# Substitutions in an antibody Fv modelled against an Oerskovia IrrE-like protein

The target is an IrrE N-terminal-like domain-containing protein from Oerskovia.

Target sequence: MSDHRAWLTSAGLDRARSIDEARGIVATRRGRPVDVVDGPLGEGVSGMWLSMPDGEKVIVSSEAALSPRHRQHIIAHELVHILDACDDPTAPPPGPQRRNRYEDPVEHRAESLASELMMSIEATGGVAHRLAGMERYR

Starting Fv, numbered sequentially along each chain: VH: EVQLVESGGGVVQPGGSLRLSCAVSGFTESEYFYHWVRQAPGKGLDWVSLIGTGGNKIYYADSVKGRFTISRDSSKNSLYLQMNSLRTEDTALYYCAKLWIKSSYIFGFPIEIWGQGTMVTVSS VL: DIQMTQSPSSLSASVGDRVTITCRASQSISSFLNWYQQKPGKAPKLLIYVAFFKQSGVPSRFSGSGSGTDFTLTISSLQPEDFATYYCQQAYSAPGTFGPGTKVDIK

This is the structural model for those sequences.
């Protein structure tokens, strides 16, 4: 089991069948609401996480999301940051998720784990994956 | 609920020093930034300095850089602003304020929680 | 430093009026702009963050718009409790510069 798959299992995310279920699992672990909203974030920013007194806000750039799957990936990236903050509250907060720039090791890790989460969701909940080769996920 | 109470203001001569304190009560999140923001009488808001939770992200406005030092003592849940070489233009009500946003690196994020302010008057 | 301007510097309005306040940054700040309300003798209160989003408890008559360099705070139907000074603040880079304020007075 890769380190990324172990992380998914320890976070309880390996059972998520959709990004919305993943959001719900993260909200439960965070102990606060996690809401996804779309809004213009301007040039070069695809997503961001804001921790507000009334809950966590995951903002997806309405200008940046290219597809429903891309939107889900942007959300997954920010969900990783929220979970990391639960596990290490002294860690510096990350900056906004920017298009075409993953030079920050924290952002690179979040992108890698987000990709792993998206693959897990597709394997668990996707009709196409079920039809195309279910034995690959035993 | 987080509450912020400033103290340490007073009247000093130009060139003097003061140390402002901000007592923080109530704990909500471990990753946050504290600010000092000031407002001269009858004037607008002027950002002064910020410090992050770990004490390693510290920023100053150019007008105070080299003269003011922000610090915190997590054991006393307190924030400080050491002000040296004070000038008449530093006269203002000084607010301690808390930023709620954890996922952005730099200041200027929504300042949700403010103290009542402590007055600093620099006059000869 | 990113310089912020506001227009108008002051205005007089009647209860029920639609009020529009503008804020301009000296360079693009994307949508990273906050709006605050301050009444005399009180600390500022956050109204709008990231140009568009209302803080919890802020009445529906307040709205924000804009991106890049030009931003607007709108009060759709002014109420007696809305007479205050309004500040924008850029949240893009240090120092987090405030605008000079717009005073809204009763006519």
């Amino acid at each position: 089991m890769s380190d990324h798959r172990a992380w998914l299992t320890s976070a309880g995310l390996d059972r998520a069948r959709s990004i919305d279920e993943a959001r719900g699992i993260v909200a439960t672990r965070r102990g606060r609401p996690v809401d996804v909203v779309d809004g213009p974030l301007g040039e070069g920013v695809s997503g961001m996480w804001l921790s507000m007194p009334d809950g966590e806000k995951v903002i997806v750039s309405s200008e940046a999301a290219l597809s429903p799957r891309h939107r889900q990936h942007i959300i997954a990236h920010e969900l990783v940051h929220i979970l990391d903050a639960c596990d290490d509250p002294t860690a510096p907060p990350p900056g906004p998720q920017r298009r075409n720039r993953y030079e920050d090791p924290v952002e690179h890790r979040a992108e890698s784990l987000a990709s792993e989460l998206m693959m897990s969701i597709e394997a668990t909940g996707g009709v196409a994956h079920r039809l195309a080769g279910m034995e690959r996920y035993r | 609920e987080v509450q912020l109470v400033e103290s340490g203001g007073g009247v000093v001569q130009p060139g003097g020093s003061l140390r402002l304190s901000c007592a923080v009560s109530g704990f909500t999140e471990s990753e946050y930034f504290y600010h000092w923001v000031r407002q001269a009488p009858g004037k607008g808001l002027d950002w002064v300095s910020l410090i992050g939770t770990g004490g390693n992200k510290i920023y100053y406005a150019d007008s105070v850089k080299g003269r003011f030092t922000i610090s915190r003592d997590s054991s006393k849940n307190s924030l400080y602003l050491q002000m040296n070489s004070l000038r008449t233009e530093d006269t203002a009500l000084y607010y301690c304020a808390k930023l709620w946003i954890k996922s952005s690196y730099i200041f200027g994020f929504p300042i949700e929680i403010w103290g009542q302010g402590t007055m600093v008057t620099v006059s000869s | 430093d990113i310089q912020m301007t506001q227009s108008p510097s002051s205005l007089s309005a009647s209860v029920g009026d639609r009020v529009t306040i503008t804020c301009r940054a000296s360079q693009s700040i994307s949508s990273f702009l906050n709006w605050y309300q301050q009444k005399p003798g009180k600390a500022p209160k956050l109204l709008i963050y990231v140009a568009f989003f209302k803080q919890s408890g802020v009445p529906s008559r307040f709205s924000g718009s804009g991106s890049g360099t030009d931003f607007t705070l709108t009060i759709s139907s002014l109420q007696p409790e809305d007479f205050a000074t309004y500040y924008c603040q850029q949240a893009y880079s240090a120092p987090g510069t405030f605008g000079p304020g717009t005073k809204v007075d009763i006519k």

All structures and binding effects described here are computed, and none should be taken as an experimental result.

## The VH and VL loops

For the candidate with VH S30W and VH I101Y, the predicted strength of binding stays about the same. The starting design has no reliable placement on the target. In the candidate, W30 in CDR-H1 rests against target A85 and P89, while Y101 in CDR-H3 only grazes target S51. These contacts bring no clear gain, and neither substitution is kept.

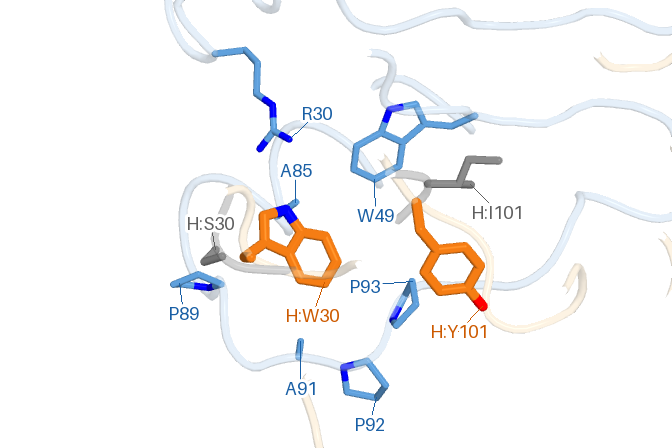
VH S30W and I101Y, with old side chains in gray, new ones in orange and target residues, including A85, P89 and W49, in blue. Only one of the repeated predictions is pictured each time, with dashes for its possible hydrogen bonds; only those that persist from model to model count as bonds in the text.

Under VH I101L, the interface is expected to become neither stronger nor weaker. The exchange alters only the branching of a hydrophobic side chain, and the Fv still lacks a dependable binding position. I101 stays.

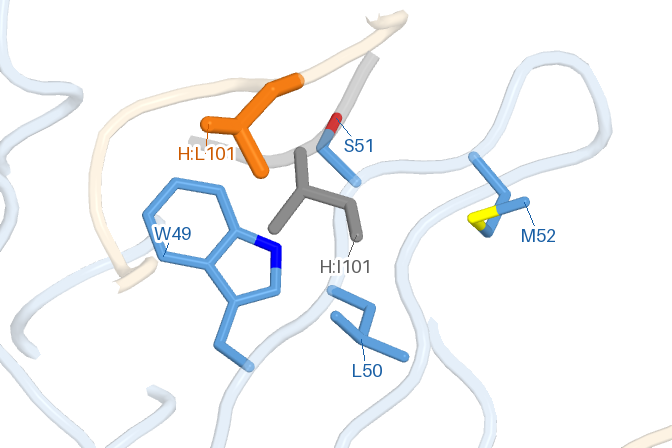
VH I101L with target W49, L50, S51 and M52.

When VH K102I and VL S31Y are introduced together, predicted binding is weakened. CDR-H3 loses a positive charge and CDR-L1 gains a bulky ring, but neither design is placed well enough for contacts to explain the decline. Both are discarded.

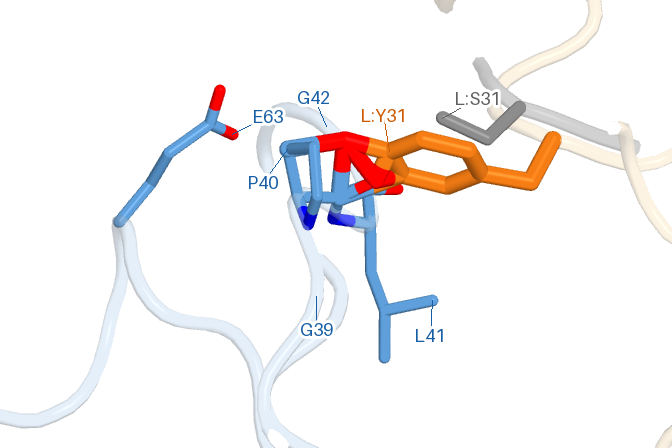
VL S31Y with target G39, P40, L41, G42 and E63.

With VH F33W, VH S104L and VL V50D, the computed strength of binding shrinks. Two VH side chains grow, and a hydrophobic CDR-L2 residue becomes acidic. The placement remains uncertain, leaving the cause open, and the set is dropped.

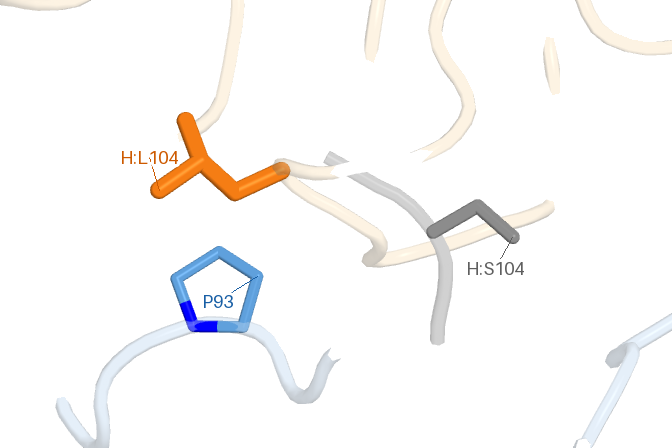
VH S104L with target P93, the old binder laid onto the new pose.

Under VH I101F, the modelled interface is about as strong as before, and the substitution is not kept. Like leucine, an aromatic ring at this CDR-H3 position fails to settle the Fv, suggesting that hydrophobic bulk here is not enough.

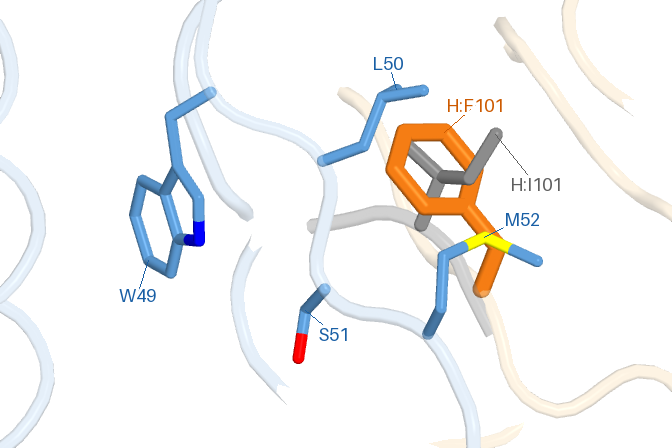
VH I101F with target W49, L50, S51 and M52.

Introducing VH E29V leaves predicted binding essentially unchanged. It removes a negative charge from CDR-H1, but no trustworthy contacts emerge, so E29 remains.

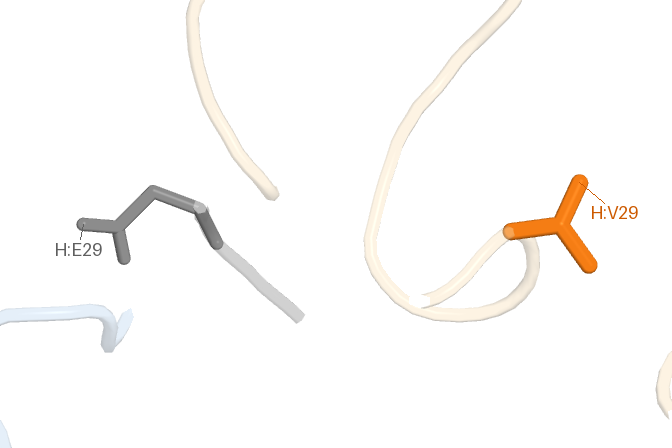
VH E29V, the old binder laid onto the new pose, with no target residue close enough to draw.

For the candidate with VH W100Q, VL S31D and VL Q55F, the predicted strength of binding falls. CDR-H3 gives up a large ring, CDR-L1 gains an acid and CDR-L2 gains a ring. Without a reliable complex, the loss cannot be traced to any one of them, and all are dropped.

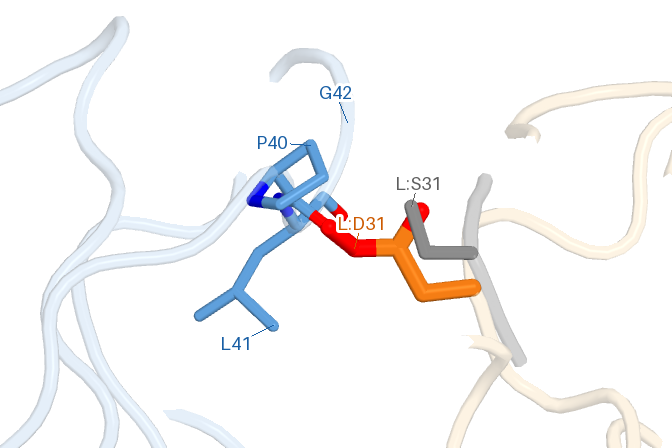
VL S31D with target P40, L41 and G42.

Under VL F32Y, the interface is predicted to hold at about the same strength. The added hydroxyl in CDR-L1 leaves the placement unresolved, and the starting Fv remains the best design so far.

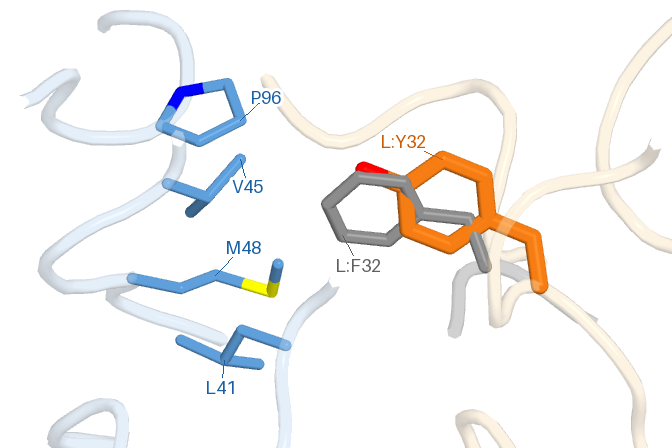
VL F32Y with target L41, V45, M48 and P96.

## CDR-H3 and the VL contact surface

When VH I101E, VL S30D and VL F52I are introduced, predicted binding is improved, and this candidate becomes the best design so far. Where no contacts could previously be assigned, VH E101 forms a salt bridge with target R32 and VL D30 forms another with target R98. VL I52, in CDR-L2, lies against target P40.

Pairing acids with two arginines in target loops plausibly helps orient the Fv. It would also explain why tyrosine, leucine and phenylalanine at VH 101, none of which can form a salt bridge, gave no gain. The three substitutions arrive together, however, so their shares are unknown.

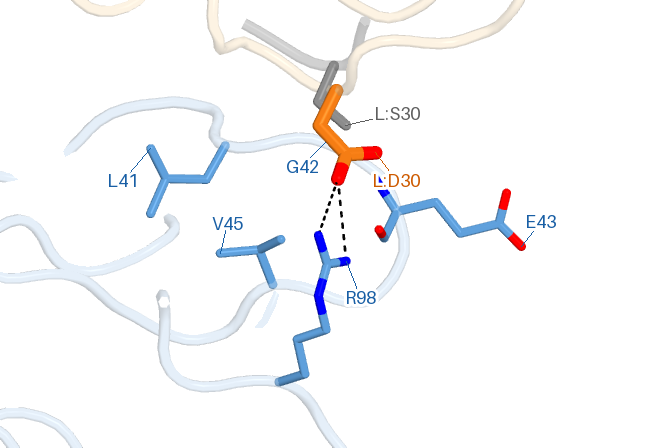
VL S30D with target L41, G42, E43, V45 and R98.

With VH Y105L and VL S31Y, the computed strength of binding drops sharply. Beforehand, VH Y105 touches target M48 and P96 and makes a backbone-to-backbone hydrogen bond with target P94. VL S31 sits against target L41 and hydrogen-bonds to the backbone of target P40. Afterwards the Fv can no longer be placed reliably. Leucine may fit less well than the flat ring, or tyrosine may crowd the serine's site. Neither is kept.

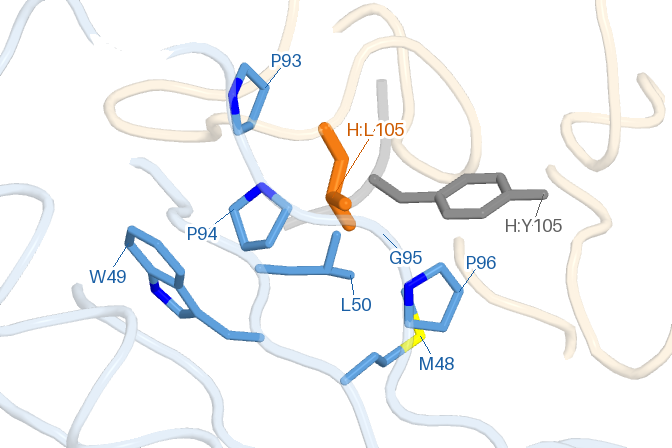
VH Y105L with target M48, W49, L50 and P93 to P96, the variant laid onto the earlier design's pose.

Under VH E112M and VL F53L, the interface is expected to become stronger, and both are carried forward. In CDR-H3, E112 touches only target P53, whereas M112 also reaches target M52. In CDR-L2, L53 keeps the phenylalanine's contact with target I59 but loses that with target V37. Elsewhere, VH Y105 gains contact with target L50, and VL V50 with target I59.

Methionine probably suits the nonpolar M52 and P53 patch better than a carboxylate, and the smaller leucine may let its neighbours approach the target's strands. Neither is tested alone.

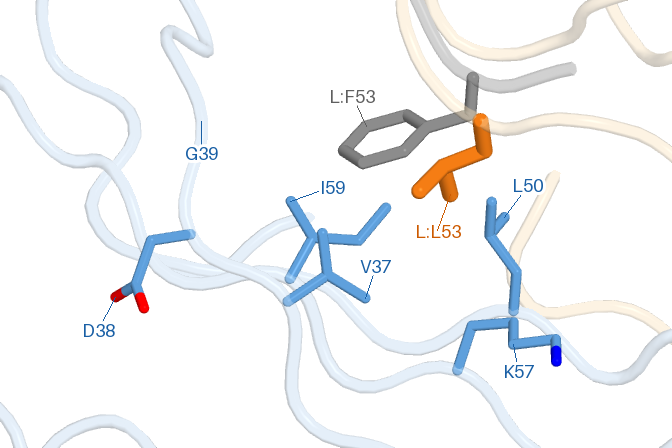
VL F53L with target V37, D38, G39, L50, K57 and I59.

When VH S103G, VL Y49F and VL S56P are introduced into the best design so far, predicted binding is greatly weakened. Originally, VH S103 brushes target L50 and P93, the VL framework residue Y49 lies against target L50 and M52, and VL S56 meets target D54. The candidate has no dependable placement and is discarded. Each substitution removes a hydroxyl, while glycine loosens a backbone and proline restricts one, but the contacts do not show which effect matters.

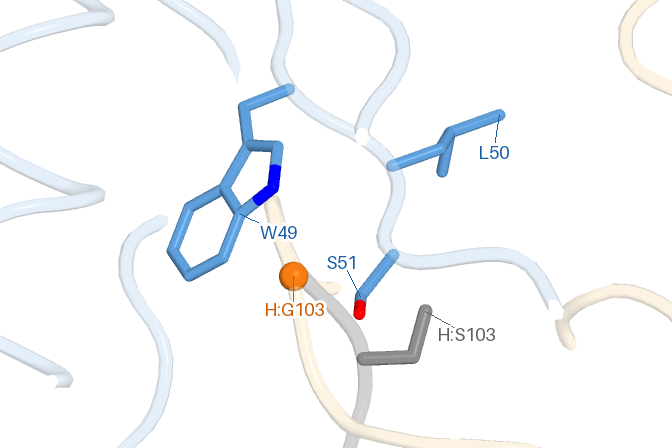
VH S103G with target W49, L50 and S51.

## CDR-H1, CDR-H3 and the target's proline-rich loop

For the VH E31Y candidate, the predicted strength of binding grows, and the substitution is kept. E31 has no steady contact with the target. Y31 lies along target T90, A91, P92 and P93 and forms a backbone-to-backbone hydrogen bond with target P89. VH K102 loses its own hydrogen bond to the P89 backbone but gains contact with A85 in a target helix, and VH I106 now meets target G95.

As the only substitution, E31Y accounts for the gain. Aromatic rings pack well against prolines, which probably makes tyrosine a better match than glutamate for this uncharged stretch.

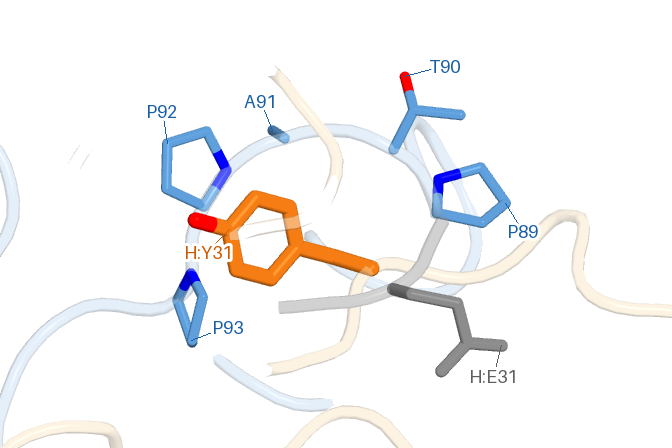
VH E31Y with target P89 to P93, the old binder laid onto the new pose.

Under VH Y31E, VH S103D and VL S56R, the modelled interface becomes much weaker, and all three are rejected. Restoring E31 forfeits the tyrosine's contacts along the loop. VH S103, which in the best design so far touches target L50 and hydrogen-bonds to the backbone of target S51, gives way to an aspartate that merely skims target P93. VL R56 scarcely reaches target D54, so the opposite charges yield no salt bridge.

VH K102 regains its hydrogen bond to the target P89 backbone but loses one to the D88 backbone, along with its A85 contact. The reversal at VH 31 likely explains part of the loss, and an acid beside hydrophobic L50 may add to it.

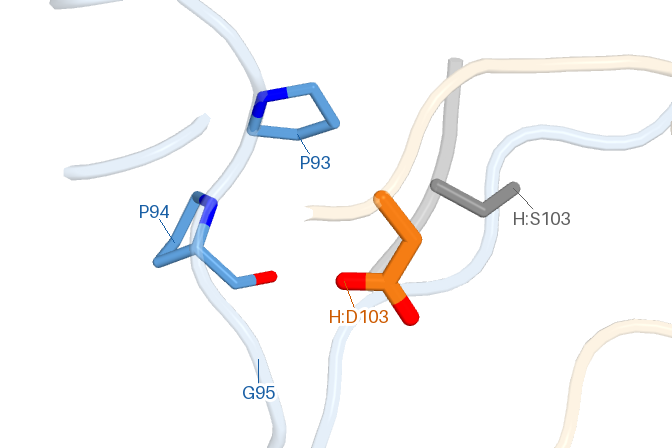
VH S103D with target P93, P94 and G95, the old binder laid onto the new pose.

## The surface around target P40 and P94

When VH Y105V and VL S31T are introduced, predicted binding is severely weakened, and neither is kept. VH Y105 by now touches target P93 and P94 only lightly, and V105 has no steady contact. VL T31 still rests on target L41, but hydrogen-bonds to the backbone of L41 instead of P40. Farther away, VH Y31, F33 and I106 lose contact with target T90, P93 and G95, respectively, while VH F109 gains contact with target L50.

These local changes seem small for so large a decline. Y105 may help shape CDR-H3, since both candidates that replace it fare poorly, but both also alter VL 31.

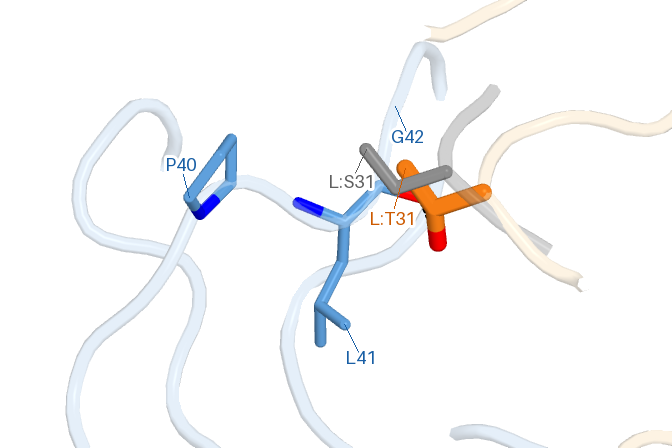
VL S31T with target P40, L41 and G42.

With VL S31A and VL I52W, the computed strength of binding rises greatly, and both are kept. I52 only grazes target G39 and P40, whereas W52 spreads over target V37, D38, G39, P40 and I59 and hydrogen-bonds to the P40 backbone. A31 gives up the serine's hydrogen bond to that backbone, keeps its contact with target L41 and forms a backbone-to-backbone hydrogen bond with it.

The broad indole plausibly covers strand surface that isoleucine cannot reach, while alanine may leave it room and free P40 as a partner. The two effects cannot be separated. The same three VH contacts with target T90, P93 and G95 disappear as in the previous candidate, so their loss alone is unlikely to explain that decline.

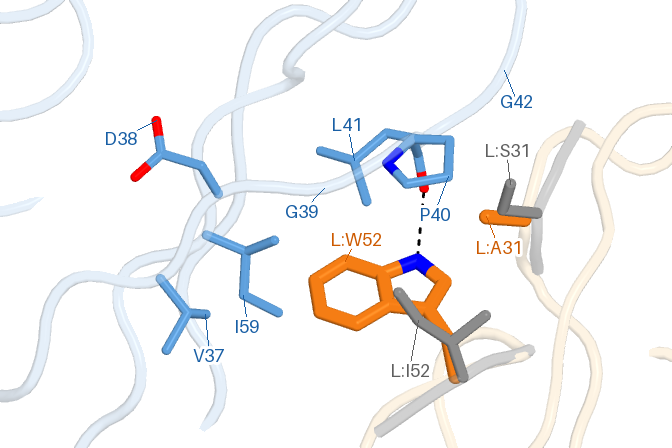
VL I52W and S31A with target V37 to G42 and I59.

## The assembled interface

This last candidate is the best overall, with a confidently modelled interface and far better predicted binding than the start. It carries VH E31Y, I101E and E112M, and VL S30D, S31A, F52W (by way of isoleucine) and F53L.

Final sequence: VH: EVQLVESGGGVVQPGGSLRLSCAVSGFTESYYFYHWVRQAPGKGLDWVSLIGTGGNKIYYADSVKGRFTISRDSSKNSLYLQMNSLRTEDTALYYCAKLWEKSSYIFGFPIMIWGQGTMVTVSS VL: DIQMTQSPSSLSASVGDRVTITCRASQSIDAFLNWYQQKPGKAPKLLIYVAWLKQSGVPSRFSGSGSGTDFTLTISSLQPEDFATYYCQQAYSAPGTFGPGTKVDIK

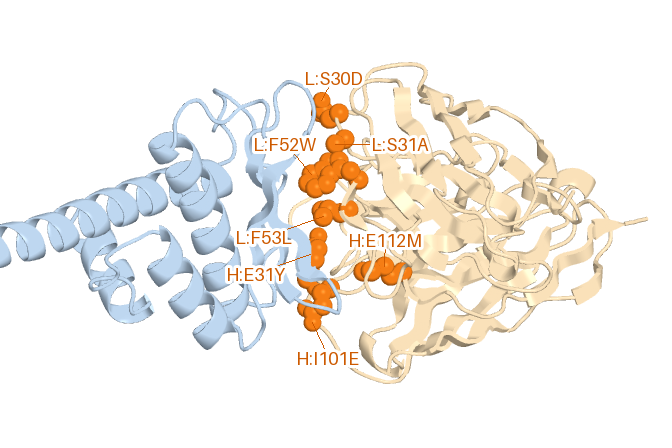
The final complex, with the target in pale blue, the binder in pale orange and side chains that differ from the start as orange spheres.

The predictions favor broad nonpolar coverage of the target's strands. Tryptophan at VL 52 covers target V37 to P40 and joins VL V50 and L53 at target I59. VH W100 and M112 cover target M52 and P53, while VH F109 and VL Y49 meet target L50, and VL F32 meets target V45, M48 and P96. Along the proline-rich loop, the predictions favor an aromatic residue at VH 31, the only gain shown by a single substitution.

Backbone hydrogen bonds complete the modelled fit, linking VH K102, S104 and Y105 to target D88, W49 and P94, and VL A31 to target L41. An acid appears useful at VL 30, opposite target R98. VH E101 is retained, but its salt bridge with target R32 is not among the final contacts, so its role is less certain.

The predictions favor keeping VL 31 small, serine at VH 103 and VL 56, and tyrosine at VH 105. They argue against acids facing the nonpolar patches and against aliphatic replacements for VH Y105. Apart from the comparison at VH 31, these cautions rest on substitutions made in combination and remain tentative.